Side-chain choices in a minibinder for a bacterial TIGR00725 family protein

Our starting design is a 68-residue minibinder that lays its second helix across strands and a helix of the target, a bacterial TIGR00725 family protein.

The target sequence: MTVQVAVCGPGECSDEDAAAARRVGELLAARGAVVICGGGGGVMTAVAAGARAAGGLVIGVWPGDSREGASPDLSATIVTGMGEARNAVIVRSADAVISVGGSWGTLSEVALAMRRGGIPVVALGGWRVVGAGGGDVPGVRHVATPEEAVAAALG

The starting binder: STIAENRAEMARILRRMASLMAQLKQFNTGSDFSPDESRRLVALPGELVAKAVRFHLVRVARDALIAQ

On that second helix, the binder's L48, V49, A52 and V53 cover a hydrophobic patch formed by the target's V34, I36, I59 and I78. The first helix reaches the target's loop at T80. Every structure and outcome here is a model's prediction, not an experimental result. Each step makes one mutation in the baseline, the best binder design so far.

1. Is the variant with K to Y at position 25 predicted to be a poorer binder than the baseline? Yes, far poorer. K25, on the binder's first helix, hydrogen-bonds to the backbone of target T80, and with tyrosine the binder cannot be placed reliably. A stiff ring probably cannot reproduce lysine's flexible reach.

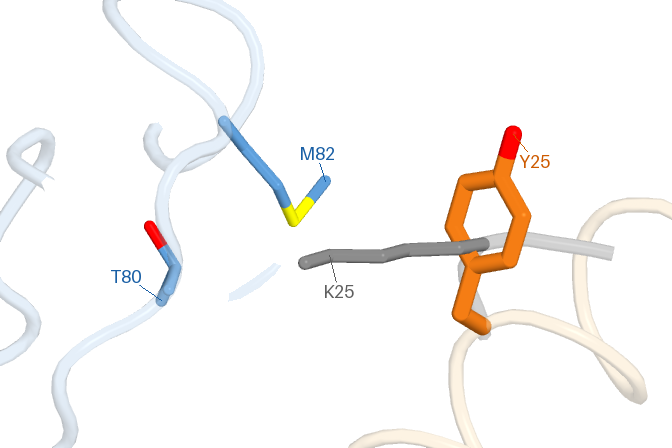
K to Y at position 25, overlaid on the baseline pose, with the old side chain gray, the new one orange and target T80 and M82 blue. Only one of the repeated predictions is pictured each time, with dashes for its possible hydrogen bonds; a bond that most other predictions lack is treated as absent in the text.

2. How does A to L at position 50 change predicted binding? It erodes it severely. The binder's A50, on the second helix, only grazes target Q4, and the leucine variant has no dependable placement. So slight a contact does not explain the loss.

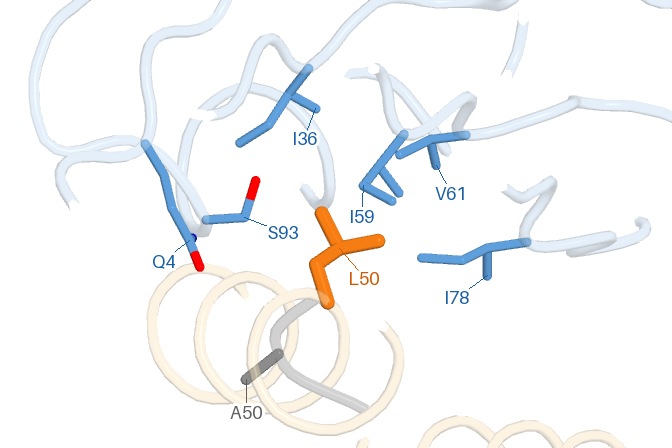
A to L at position 50, overlaid on the baseline pose, with target Q4, I36 and I59.

3. How should R to N at position 59 rank against the baseline in predicted binding? Far below it. Late in the second helix, the binder's R59 hydrogen-bonds to the backbone of target S75, despite the like charge of target R67 nearby. Asparagine leaves the docking uncertain, perhaps because it is too short to keep that bond.

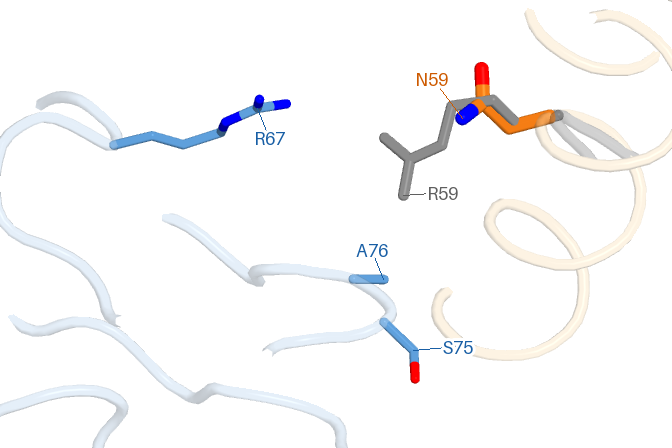
R to N at position 59, overlaid on the baseline pose, with target R67, S75 and A76.

4. Should we expect R to L at position 59 to leave binding intact? No, the prediction is much worse, again without a trustworthy placement. Leucine's side chain cannot hydrogen-bond to target S75. Both replacements suggest that arginine's bond outweighs any repulsion from target R67.

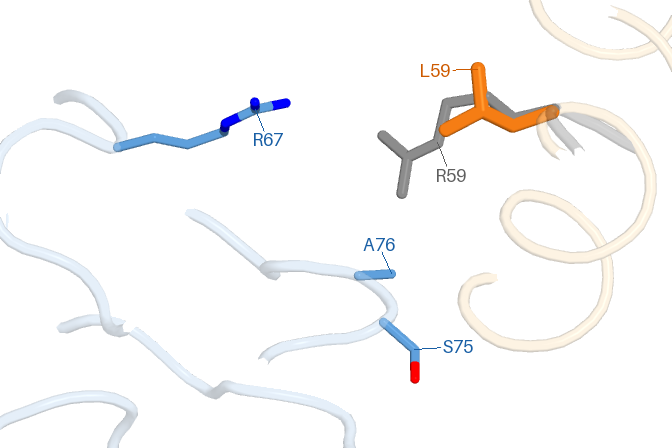
R to L at position 59, overlaid on the baseline pose, with target R67, S75 and A76.

5. Does P to S at position 45 leave the target bound more firmly? Yes, far more firmly in the prediction, and this becomes the baseline. Serine rests against target V89, R92 and S93, as proline did. Elsewhere, binder D32 gains a salt bridge to target R115, while binder L41 and V42 meet target R92 and R116, respectively. Proline strains helices, so its removal may let the second helix seat better.

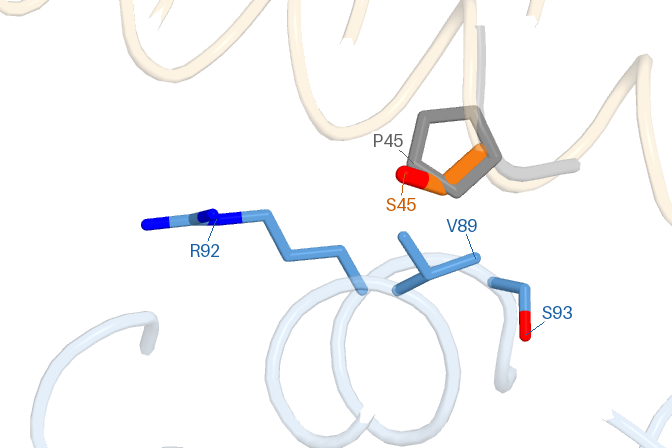
P to S at position 45, with target V89, R92 and S93.

6. What is the likely effect of S to T at position 45? A large predicted loss in binding. Serine nestles against target V89, R92 and S93, whereas threonine yields no convincing complex. Its branched side chain may crowd this spot or suit the helix less well.

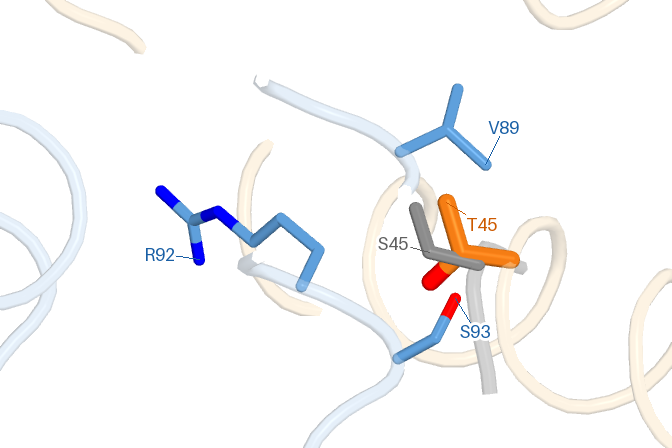
S to T at position 45, with target V89, R92 and S93.

7. Does V to L at position 42 make a poorer binder? Yes, it is predicted to be much poorer. On the second helix, valine touches target R92 and R116, while leucine keeps only R92. New contacts from binder L24 to target V89 and from the backbone of binder S38 to target R92 do not compensate. Leucine's longer shape may fit badly.

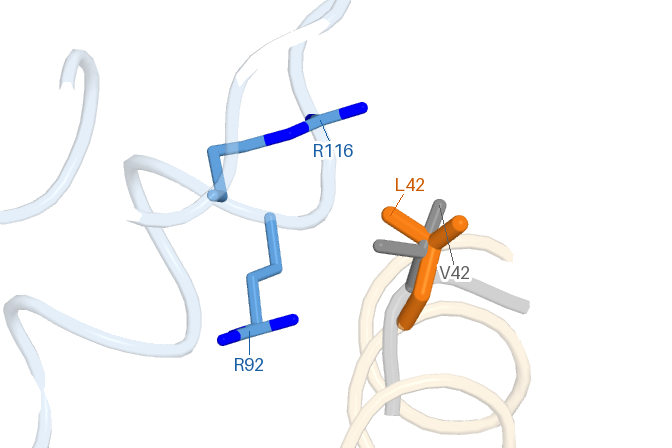
V to L at position 42, with target R92 and R116.

8. What does V to Y at position 53 do to modelled binding? It weakens it sharply. The binder's V53 lies against V34 and I59 on the target's strands, and with tyrosine no reliable arrangement emerges. The ring is probably too large for this space.

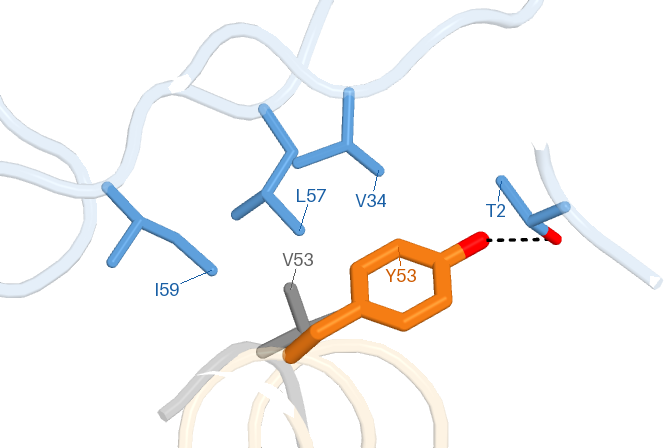
V to Y at position 53, with target V34, L57 and I59.

9. Where should V to W at position 49 rank in predicted binding? Far below the baseline. The binder's V49 sits centrally, among target Q4, I36, I59 and S93. Tryptophan leaves the binder's position unresolved, plausibly because its bulk holds the surfaces apart.

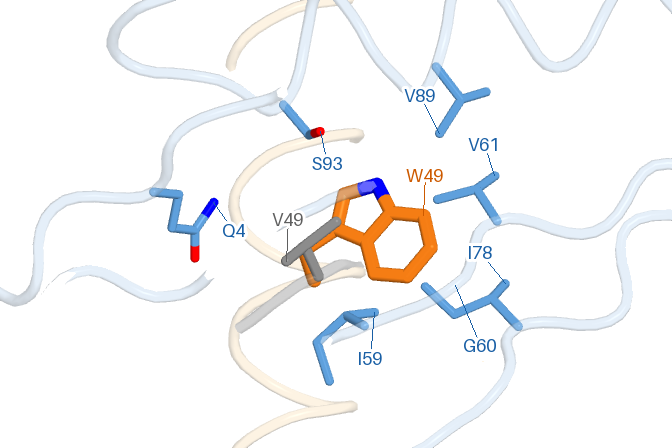
V to W at position 49, overlaid on the baseline pose, with target Q4, I59, I78 and S93.

10. Should we expect G to R at position 46 to change binding? Yes, the prediction improves, and the mutation carries forward. Glycine, on the second helix, only brushes target Q4, R92 and S93. Arginine leans on target S93 and forms a salt bridge with target D95, a charge pairing that probably supplies the gain.

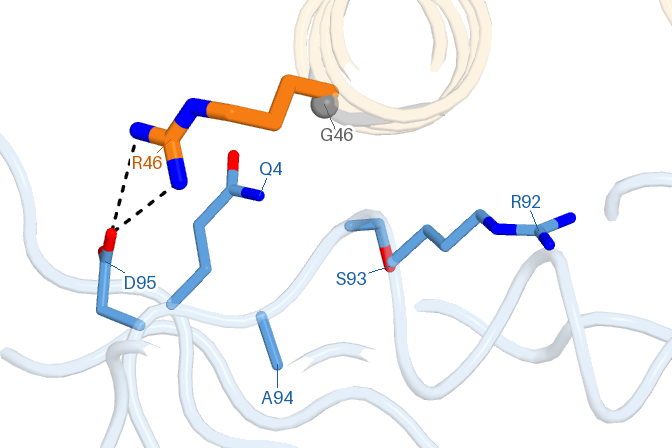
G to R at position 46, with target Q4, R92, S93 and D95.

11. Is the target held more firmly after M to K at position 21? No, about as firmly in the model, so the baseline stands. On the first helix, methionine's contact with target T80 gives way to lysine's hydrogen bond with the backbone of target V79, apparently an even trade.

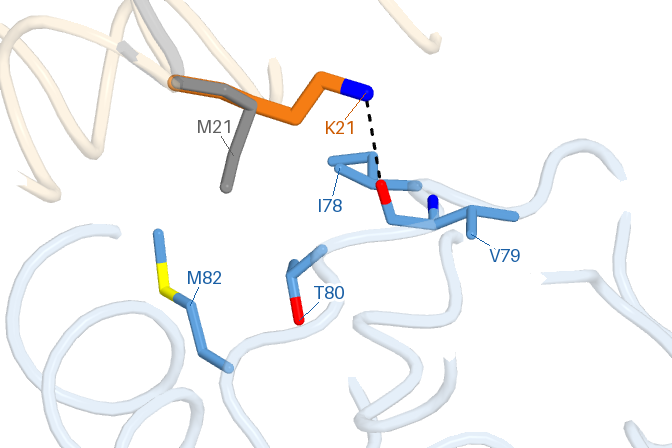
M to K at position 21, with target V79, T80 and M82.

12. What is likely to follow from A to M at position 52? No real change in predicted binding, so alanine stays. Methionine keeps alanine's contacts with target I59 and I78 and adds target A76. There seems to be room for a flexible chain, but little reward.

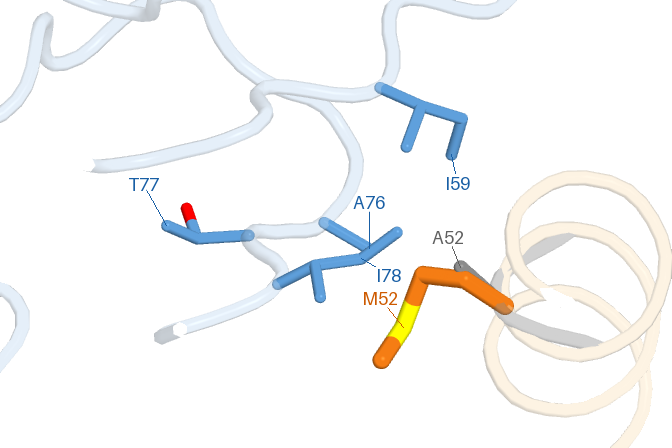
A to M at position 52, with target I59, A76 and I78.

13. Is the variant with L to I at position 48 a poorer binder? Yes, it is predicted to be poorer. Both side chains meet target I78, so the contacts do not explain the drop. Isoleucine branches nearer the backbone, which may alter the fit.

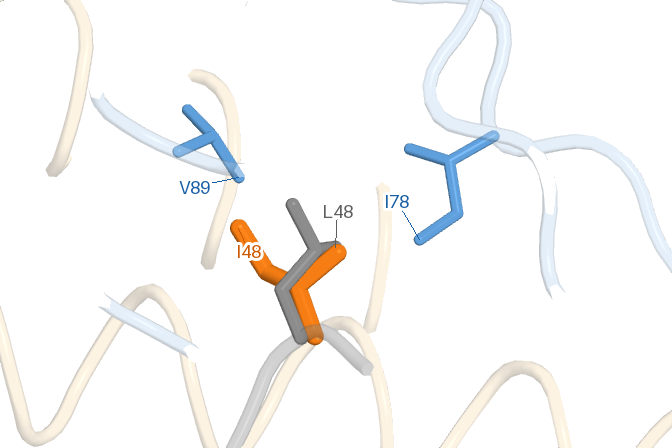
L to I at position 48, with target I78 and V89.

14. How does T to Y at position 29 alter computed binding? It boosts it, and tyrosine joins the baseline. In the binder's loop, threonine scarcely reaches target A85, whereas tyrosine spreads over target M82, A85 and A88. Binder L24 also meets target V89, and binder S38 hydrogen-bonds to target R92. Similar side contacts accompany the loss in step 7, so the ring's cover of nonpolar surface is the likelier cause.

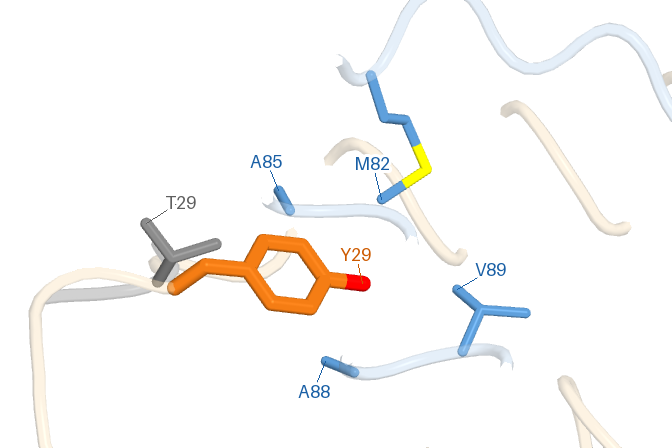
T to Y at position 29, with target M82, A85 and A88.

15. How does D to W at position 32 rank in predicted binding? About level with the baseline, which keeps aspartate. This binder loop residue exchanges a salt bridge with target R115 for packing against the same arginine. Aromatic rings can pair well with arginine, which may offset the lost charge.

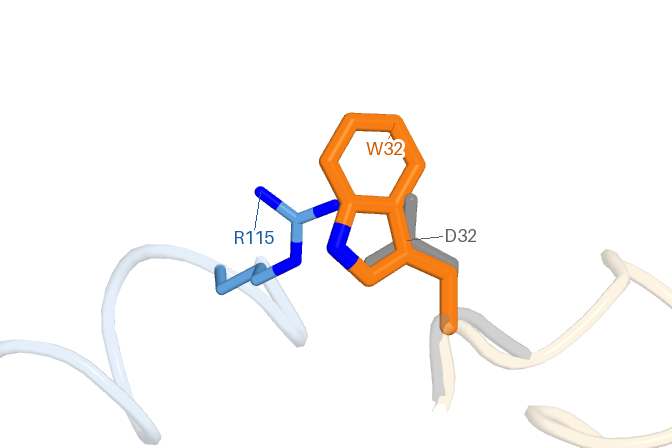
D to W at position 32, with target R115.

16. Should we expect V to T at position 42 to leave binding intact? Yes, the prediction is about the same, and valine stays. Threonine replaces valine's contacts with target R92 and R116 by a hydrogen bond to R92. Since leucine also loses R116 but fares far worse, the compact, branched shape shared by valine and threonine may be what matters.

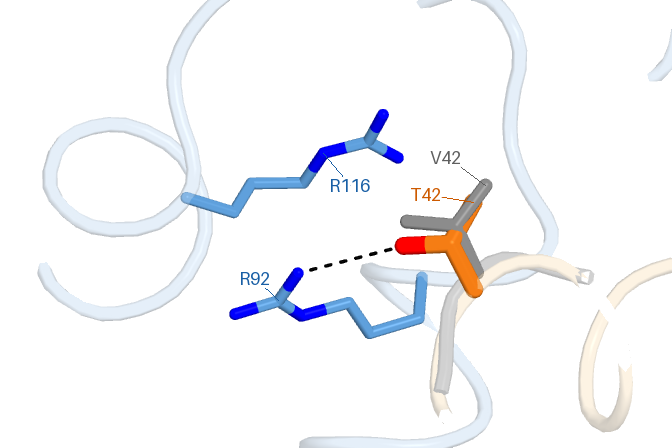
V to T at position 42, with target R92 and R116.

The best design combines P to S at position 45, G to R at position 46 and T to Y at position 29. It ranks far above the start in predicted binding, and its interface is modelled with confidence.

Its sequence: STIAENRAEMARILRRMASLMAQLKQFNYGSDFSPDESRRLVALSRELVAKAVRFHLVRVARDALIAQ

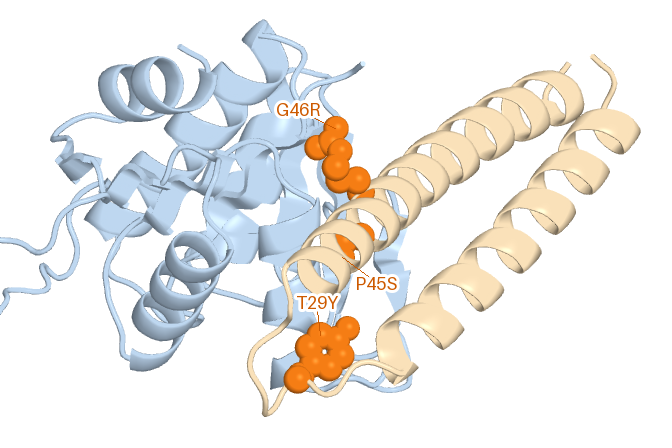
The whole final complex, with the target pale blue, the binder pale orange and the side chains that differ from the start as orange spheres.

What, then, does this target want from a binder? The predictions favor a helix that presents L48, V49, A52 and V53 to the target's hydrophobic strands, with a small serine at 45 and valine or threonine at 42. Around that core, they favor an aromatic ring at binder position 29 for the patch around target A85, and arginine at 46 to pair with target D95. The binder's K25 and R59 supply long hydrogen-bond donors to the target's backbone. Binder positions 21, 32 and 52 are more forgiving, each accepting the one alternative tried.

The predictions argue against large rings at binder positions 49 and 53, leucine at 42 or 50, isoleucine at 48, proline or threonine at 45, and giving up the long donors at 25 and 59.